# Editing a minibinder against a Microbacterium DUF559 domain-containing protein

The starting design was a 69-residue helical minibinder that laid its second and third helices against a DUF559 domain-containing protein from Microbacterium, mostly near the target's N-terminus.

Target sequence: MTTPASTWAMLGGELSERWLVILGDHFVRVPRDHRGRAMPNARLATPAQLEAAALAPGRRHRKALVRALTSVRVGSASRLETEYRLDAEAARLPHMDLDVEVRGADGALIAIVDGMHRAFDLIVEVEGDHHRTDRAQWNRDIDRTAALAAQGWEVVRLTSRRIRDGSATSVVRSALHRHGWSGPRGH

Starting binder: MKKVIKKAKKALKDFRDDNPDDEDAKEIVKVLKIMFKIFGDDDDEEDLKLILRIIKFIRRAFNRRRRRR

Predicted starting complex, target first:
Amino acid sequence: MTTPASTWAMLGGELSERWLVILGDHFVRVPRDHRGRAMPNARLATPAQLEAAALAPGRRHRKALVRALTSVRVGSASRLETEYRLDAEAARLPHMDLDVEVRGADGALIAIVDGMHRAFDLIVEVEGDHHRTDRAQWNRDIDRTAALAAQGWEVVRLTSRRIRDGSATSVVRSALHRHGWSGPRGH
Amino acid sequence: MKKVIKKAKKALKDFRDDNPDDEDAKEIVKVLKIMFKIFGDDDDEEDLKLILRIIKFIRRAFNRRRRRR
């Protein structure tokens, strides 16, 4: 029987590890509706389903699929988010929580953010390829950043250009050091 | 660039039209549309050519499965 997970696994010899992770992340993402509420019934596959497809009897390219699965994570909403995360992990940046709901002391939702370094009071936001922001979007971005700052968070916004040219990790590393990160532990 | 996009869209349409009532083909078409959206938006012609090659690979693999049954 053909499923999203079995289709992903069929491509193990045709996609690079990086593309397998990007597609895997998309499949395991829990979508959100327009109000930000999680829609688990709209998820295409679970991590367990991808693993079962990779390990199915007769599966070709199992080693490549299993390698990709070590990097697949729930919570990356776009190709750029996945690409940044892979670069950040390769650069040994500390753990980043994904798709995080930030709430005030009263429990009210302030924002849902792409990434969070909880130990360092740092939020990472991945911006898409469209650089032009209308006036309403610009004002919403200002209000959102101010609300997060009032809760003690610095927001680092990463452009698609910085992610593609490999400089995004340096921007985040500098912010992490300003917030007290000492760098990777020895080996 | 626009030529590769049109070829990829045509190949996906042809696969869909060749298998209109096949439930397995419907599922594969969903995944191919997702791939086209994710990998086809970045203006990288090599990514678009890869998408086209993947569509063709899937069509051949699907046809081999049908012949063996």

The binder's Val31, Met35, Phe39, Ile54, Phe57 and Ile58 covered a largely hydrophobic surface that included the target's Leu11, Leu15, Trp19, Leu23 and Phe27. At one end, binder Asp24 hydrogen-bonded to the backbone of target Thr2. At the other, binder Asp42 and Asp47 formed salt bridges with target Arg79. All structures and outcomes here were computed, with no laboratory measurements behind them.

## Ile38Met

Ile38Met was predicted to match the starting design. In the binder's second helix, Ile38 had rested on target His26, and the longer methionine also reached Ile22 and Leu23. Binder Arg53 gained a salt bridge with target Glu14, while binder Ile34 lost target Phe27. The extra reach brought no net benefit, so isoleucine stayed.

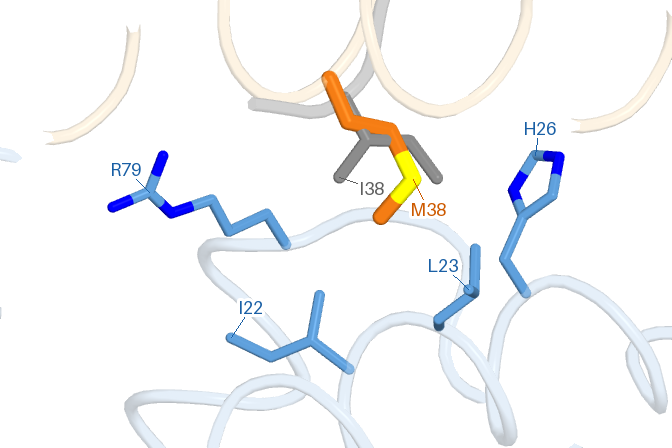
Ile38Met beside target Ile22, Leu23, His26 and Arg79, with the old side chain gray, the new one orange and target residues blue. Dashes in these pictures mark polar contacts in a single prediction; the text follows the consensus of the predictions, so the two can differ.

## Val31Leu

Once Val31Leu was made, the modelled interaction was strengthened. Leucine kept this second-helix position's contacts with target Pro4, Thr7 and Phe27 and added Leu44. The larger side chain probably filled the hydrophobic space more completely, although a few contacts elsewhere dropped away. This mutant became the best design so far.

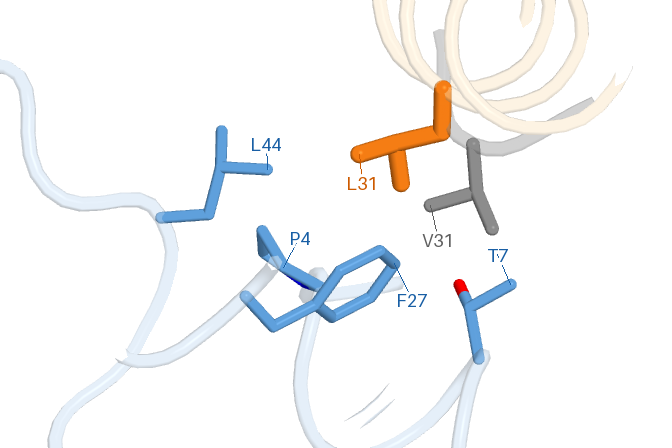
Val31Leu with target Pro4, Thr7, Phe27 and Leu44.

## Asp42Ser

Asp42Ser was expected to lower affinity sharply. Asp42, in the loop between the binder's second and third helices, had paired with target Arg79, whereas serine only grazed it. Binder Phe57 also lost target Met10. The missing salt bridge may have contributed, but one substitution could not establish that the charge was essential.

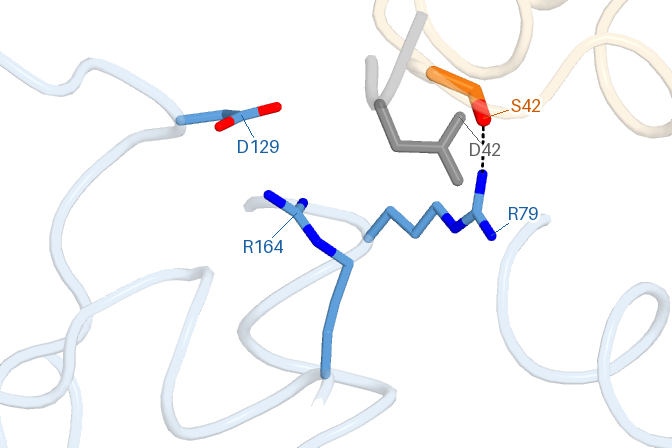
Asp42Ser with target Arg79, Asp129 and Arg164.

## Ile58Leu

Following Ile58Leu, the binder was predicted to bind far less tightly. Ile58, in the third helix, had packed against target Leu11, and the mutant could not be placed reliably on the target. Since both side chains are equally large and similarly hydrophobic, branching may have mattered.

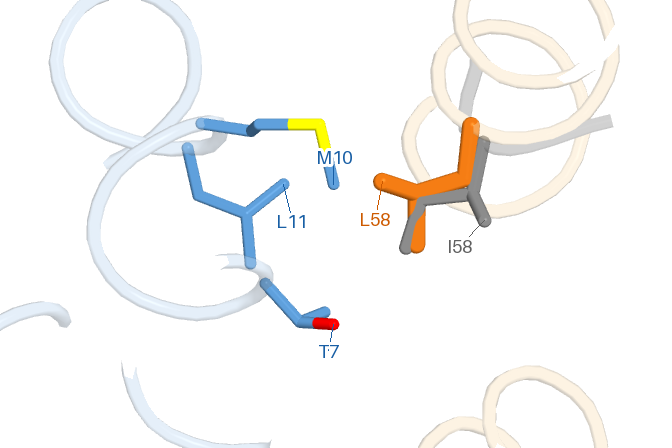
Ile58Leu with target Thr7, Met10 and Leu11.

## Asp41Arg

Asp41Arg fell far short of the best design so far in the prediction. At the end of the binder's second helix, Asp41 had formed a salt bridge with target Arg164 while lying close to the like-charged Asp129. Arginine gave no trustworthy binding pose, perhaps because it put a bulky positive group near target Arg164 and Arg79.

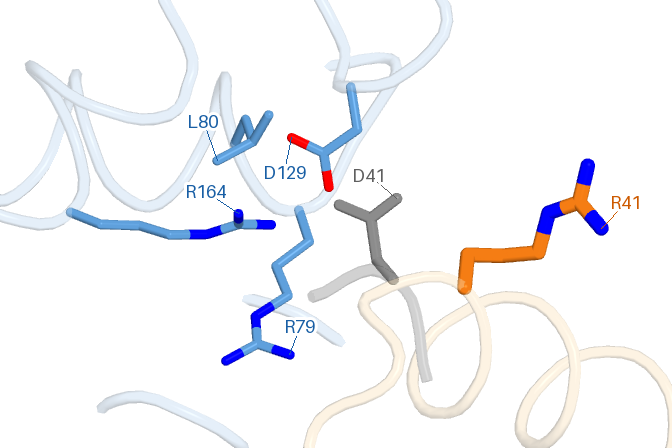
Asp41Arg with target Arg79, Leu80, Asp129 and Arg164.

## Asp41His

With Asp41His, the computed interaction was badly undermined. Histidine gave up the salt bridge to target Arg164 and merely brushed Asp129. Binder Asp42 switched from target Arg79 to Arg164, coming close to Asp129 itself, and this rearrangement apparently failed to compensate.

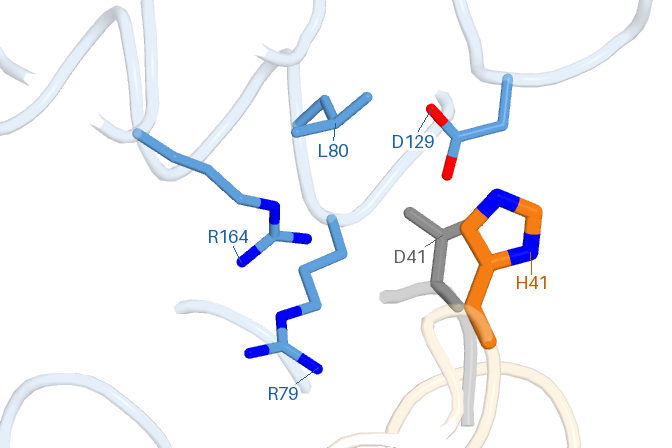
Asp41His with target Arg79, Leu80, Asp129 and Arg164.

## Ala61Asp

Ala61Asp was expected to reduce affinity greatly. Ala61, in the binder's third helix, had only lightly touched target Met10, and the mutant had no dependable pose. A carboxylate is costly to shield from water beside a hydrophobic surface, and aspartate also favors helices less than alanine does. Either could have been responsible.

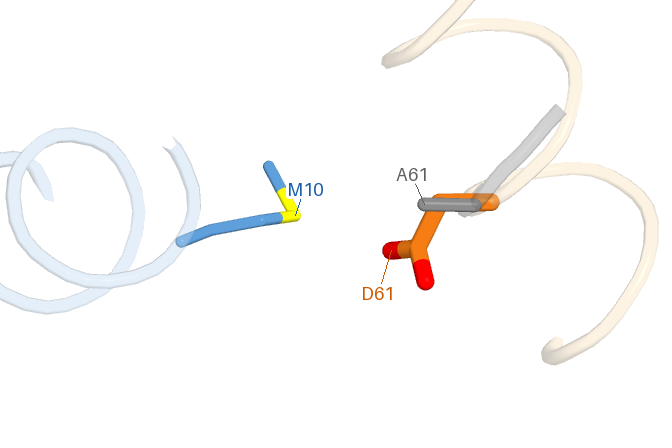
Ala61Asp with target Met10.

## Phe57Leu

Following Phe57Leu, the binder was predicted to bind less tightly. The ring of Phe57, also in the third helix, had covered target Met10, Leu11 and Glu14, which leucine hardly reached. Binder Ile54 lost target Leu15 and binder Ile58 lost target Leu11, suggesting that this stretch sat more loosely.

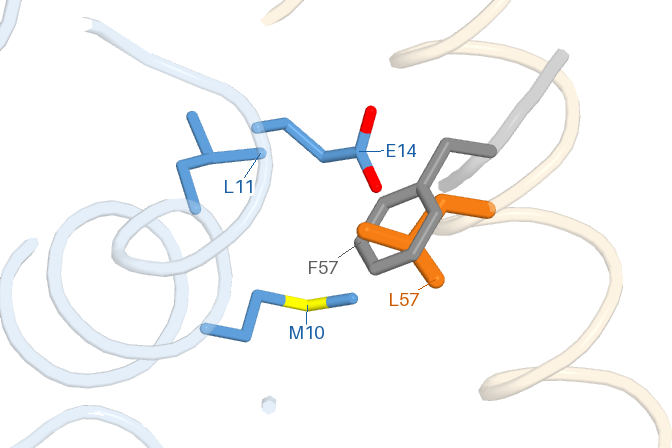
Phe57Leu with target Met10, Leu11 and Glu14.

## Asp41Asn

Asp41Asn heavily underperformed the best design so far in the prediction, and its placement on the target was uncertain. Asparagine is nearly the same size as aspartate but cannot form a salt bridge with target Arg164. That suggested the charge was valuable in this version of the binder, despite target Asp129 nearby.

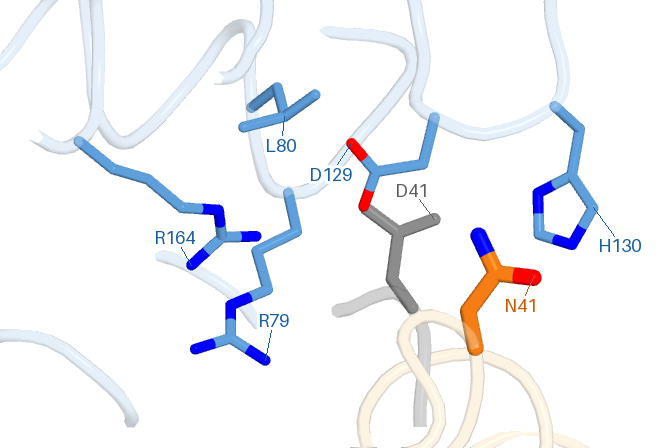
Asp41Asn with target Arg79, Leu80, Asp129, His130 and Arg164.

## Phe57Pro

Once Phe57Pro was made, the modelled interaction was severely weakened, with no convincing pose. The edit removed the ring that had covered target Met10, Leu11 and Glu14. Proline also lacks the amide hydrogen needed within a helix, so it probably distorted the binder's third helix.

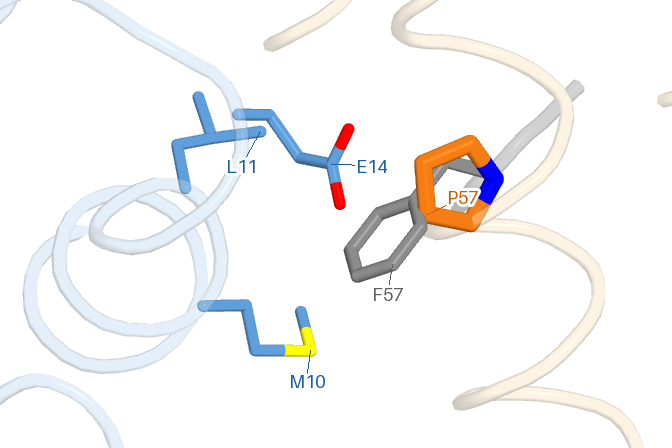
Phe57Pro with target Met10, Leu11 and Glu14.

## Phe57Val

Phe57Val was expected to leave affinity about intact. Of the ring's partners on the target, valine kept Glu14 and let go of Met10 and Leu11. The contacts did not explain why it fared better than leucine. With no gain, phenylalanine stayed.

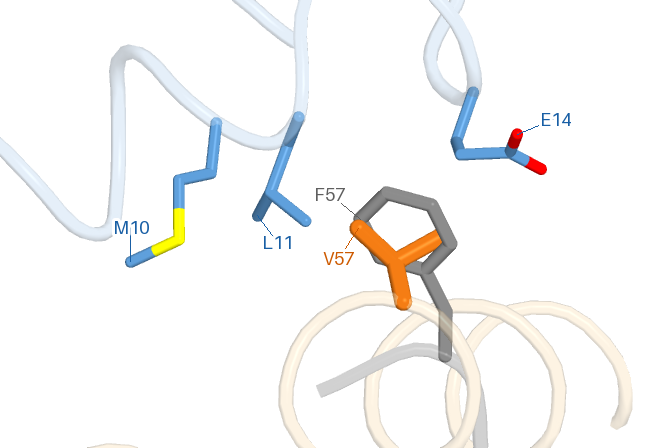
Phe57Val with target Met10, Leu11 and Glu14.

## Phe57Ile

Following Phe57Ile, the binder was predicted to bind about as tightly as the best design so far. Isoleucine likewise packed only on target Glu14. Binder Ile58 shifted from target Leu11 to Thr7, and binder Leu50 lost target Trp19. This background seemed to tolerate β-branched side chains here, but the edit was not kept.

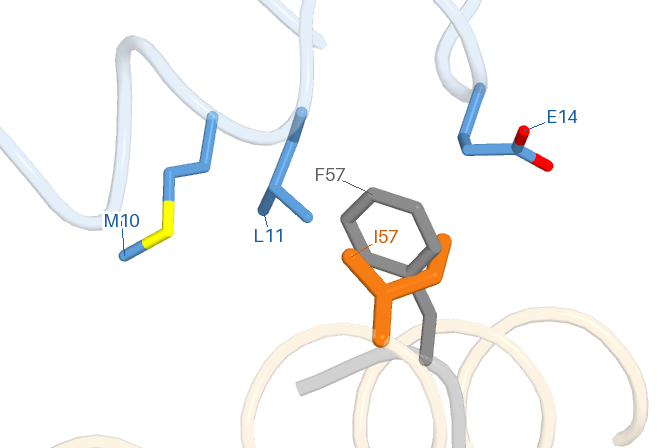
Phe57Ile with target Met10, Leu11 and Glu14.

## Arg65Trp

Arg65Trp outperformed the best design so far by a wide margin in the prediction. Near the end of the binder's third helix, Arg65 had hydrogen-bonded to target Thr2. Tryptophan instead packed on Met1 and Thr2, plausibly giving the target's N-terminus a broad nonpolar surface to rest on.

At the opposite end, binder Ile38 and Phe39 gained backbone hydrogen bonds to target Arg79, while binder Met35 lost target Leu11, so the effect may not have been purely local. Trp65 was carried forward with Leu31.

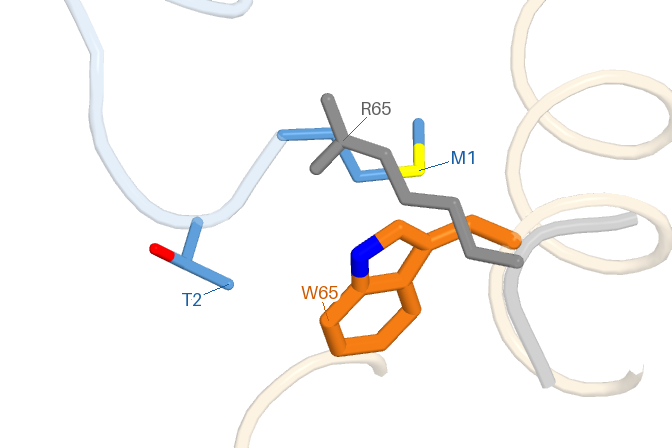
Arg65Trp with target Met1 and Thr2.

## Asp41Ser

With Asp41Ser, the computed interaction was roughly preserved. In the Trp65 background, binder Asp41 still lay near target Asp129 but no longer paired with Arg164, so there was probably less to lose. Serine just grazed target Arg79 and Asp129. Binder Asp42 gained a salt bridge with Arg164, but the backbone hydrogen bonds to Arg79 disappeared. Asp41 was retained.

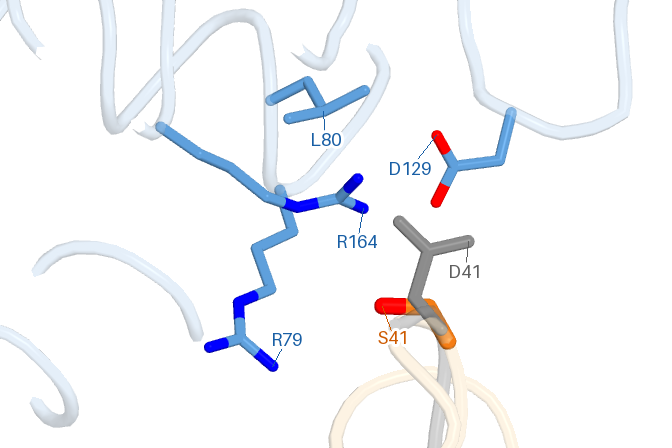
Asp41Ser with target Arg79, Leu80, Asp129 and Arg164.

## Asp41Tyr

Asp41Tyr was expected to lower affinity. Tyrosine removed the like-charge pairing with target Asp129, hydrogen-bonded to that residue's backbone and packed on target Leu80. These favorable-looking contacts did not account for the decline, though the ring may have been too bulky for this polar edge.

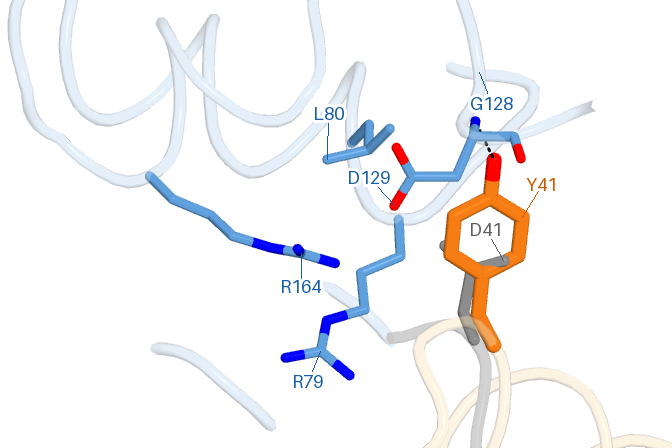
Asp41Tyr with target Arg79, Leu80, Gly128, Asp129 and Arg164.

## Phe57Val in the Trp65 background

Following Phe57Val, this binder was predicted to bind less tightly. Valine again kept only target Glu14. Binder Ile58 and Ala61 picked up target Met10, and binder Met35 regained target Leu11, but the backbone hydrogen bonds to target Arg79 were lost. Those bonds had been absent when valine was tolerated earlier, which might explain the difference.

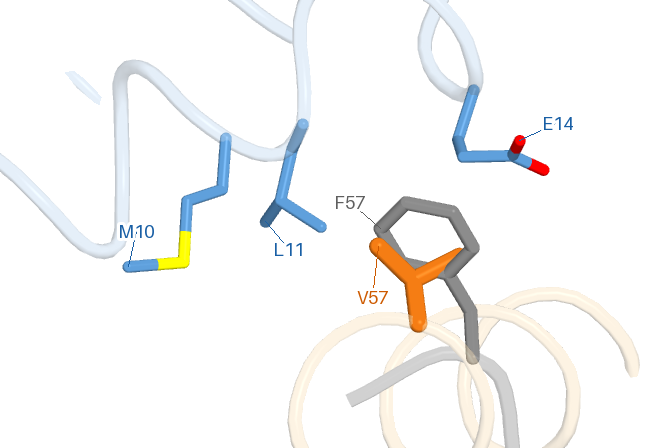
Phe57Val with target Met10, Leu11 and Glu14.

## Asp42Gly

Asp42Gly outperformed the best design so far in the prediction. Glycine gave up the salt bridge with target Arg79 and barely met Arg79 or Arg164, yet binder Ile38 and Phe39 both gained packing on target Leu23. Glycine can adopt backbone angles that are unfavorable for aspartate and serine, so it may have let the loop relax and the second helix settle. Serine had been tested before Trp65 was added, so the comparison was imperfect. The edit was kept.

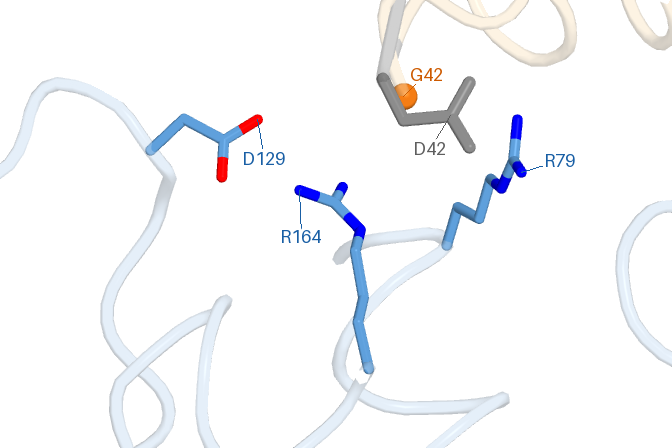
Asp42Gly with target Arg79, Asp129 and Arg164.

## Val31Leu+Arg65Trp+Asp42Gly

The best design overall combined these edits. It was predicted to bind far better than the starting design, with a confidently modelled interface.

Final binder: MKKVIKKAKKALKDFRDDNPDDEDAKEIVKLLKIMFKIFGDGDDEEDLKLILRIIKFIRRAFNRWRRRR

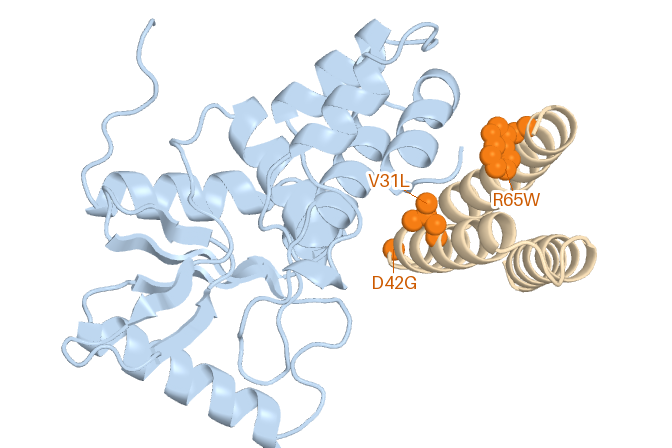
The final complex, with the target pale blue, the binder pale orange and the side chains changed from the start as orange spheres.

## What this target wants from a binder

The predictions favored a hydrophobic face spanning two helices. On the binder, that meant leucine at 31 against target Pro4, Thr7 and Phe27, isoleucine at 58 against Leu11, and tryptophan at 65 against Met1 and Thr2. Phenylalanine was the most dependable choice at 57, over target Met10, Leu11 and Glu14, and isoleucine sufficed at 38. Binder Met35, Phe39, Leu50 and Ile54 completed the face but were never varied.

At the polar edge, the favored design held target Arg79 through the backbone of binder residues 38 and 39 and a salt bridge from binder Asp47. Glycine was preferred at 42, with aspartate or, alongside Trp65, serine at 41.

The predictions argued against arginine, histidine, asparagine or tyrosine at binder position 41, serine at 42, leucine or proline at 57, leucine at 58 and aspartate at 61. Valine at 57 was tolerated only before Trp65 arrived, so a harmless edit deserves retesting whenever the rest of the binder changes.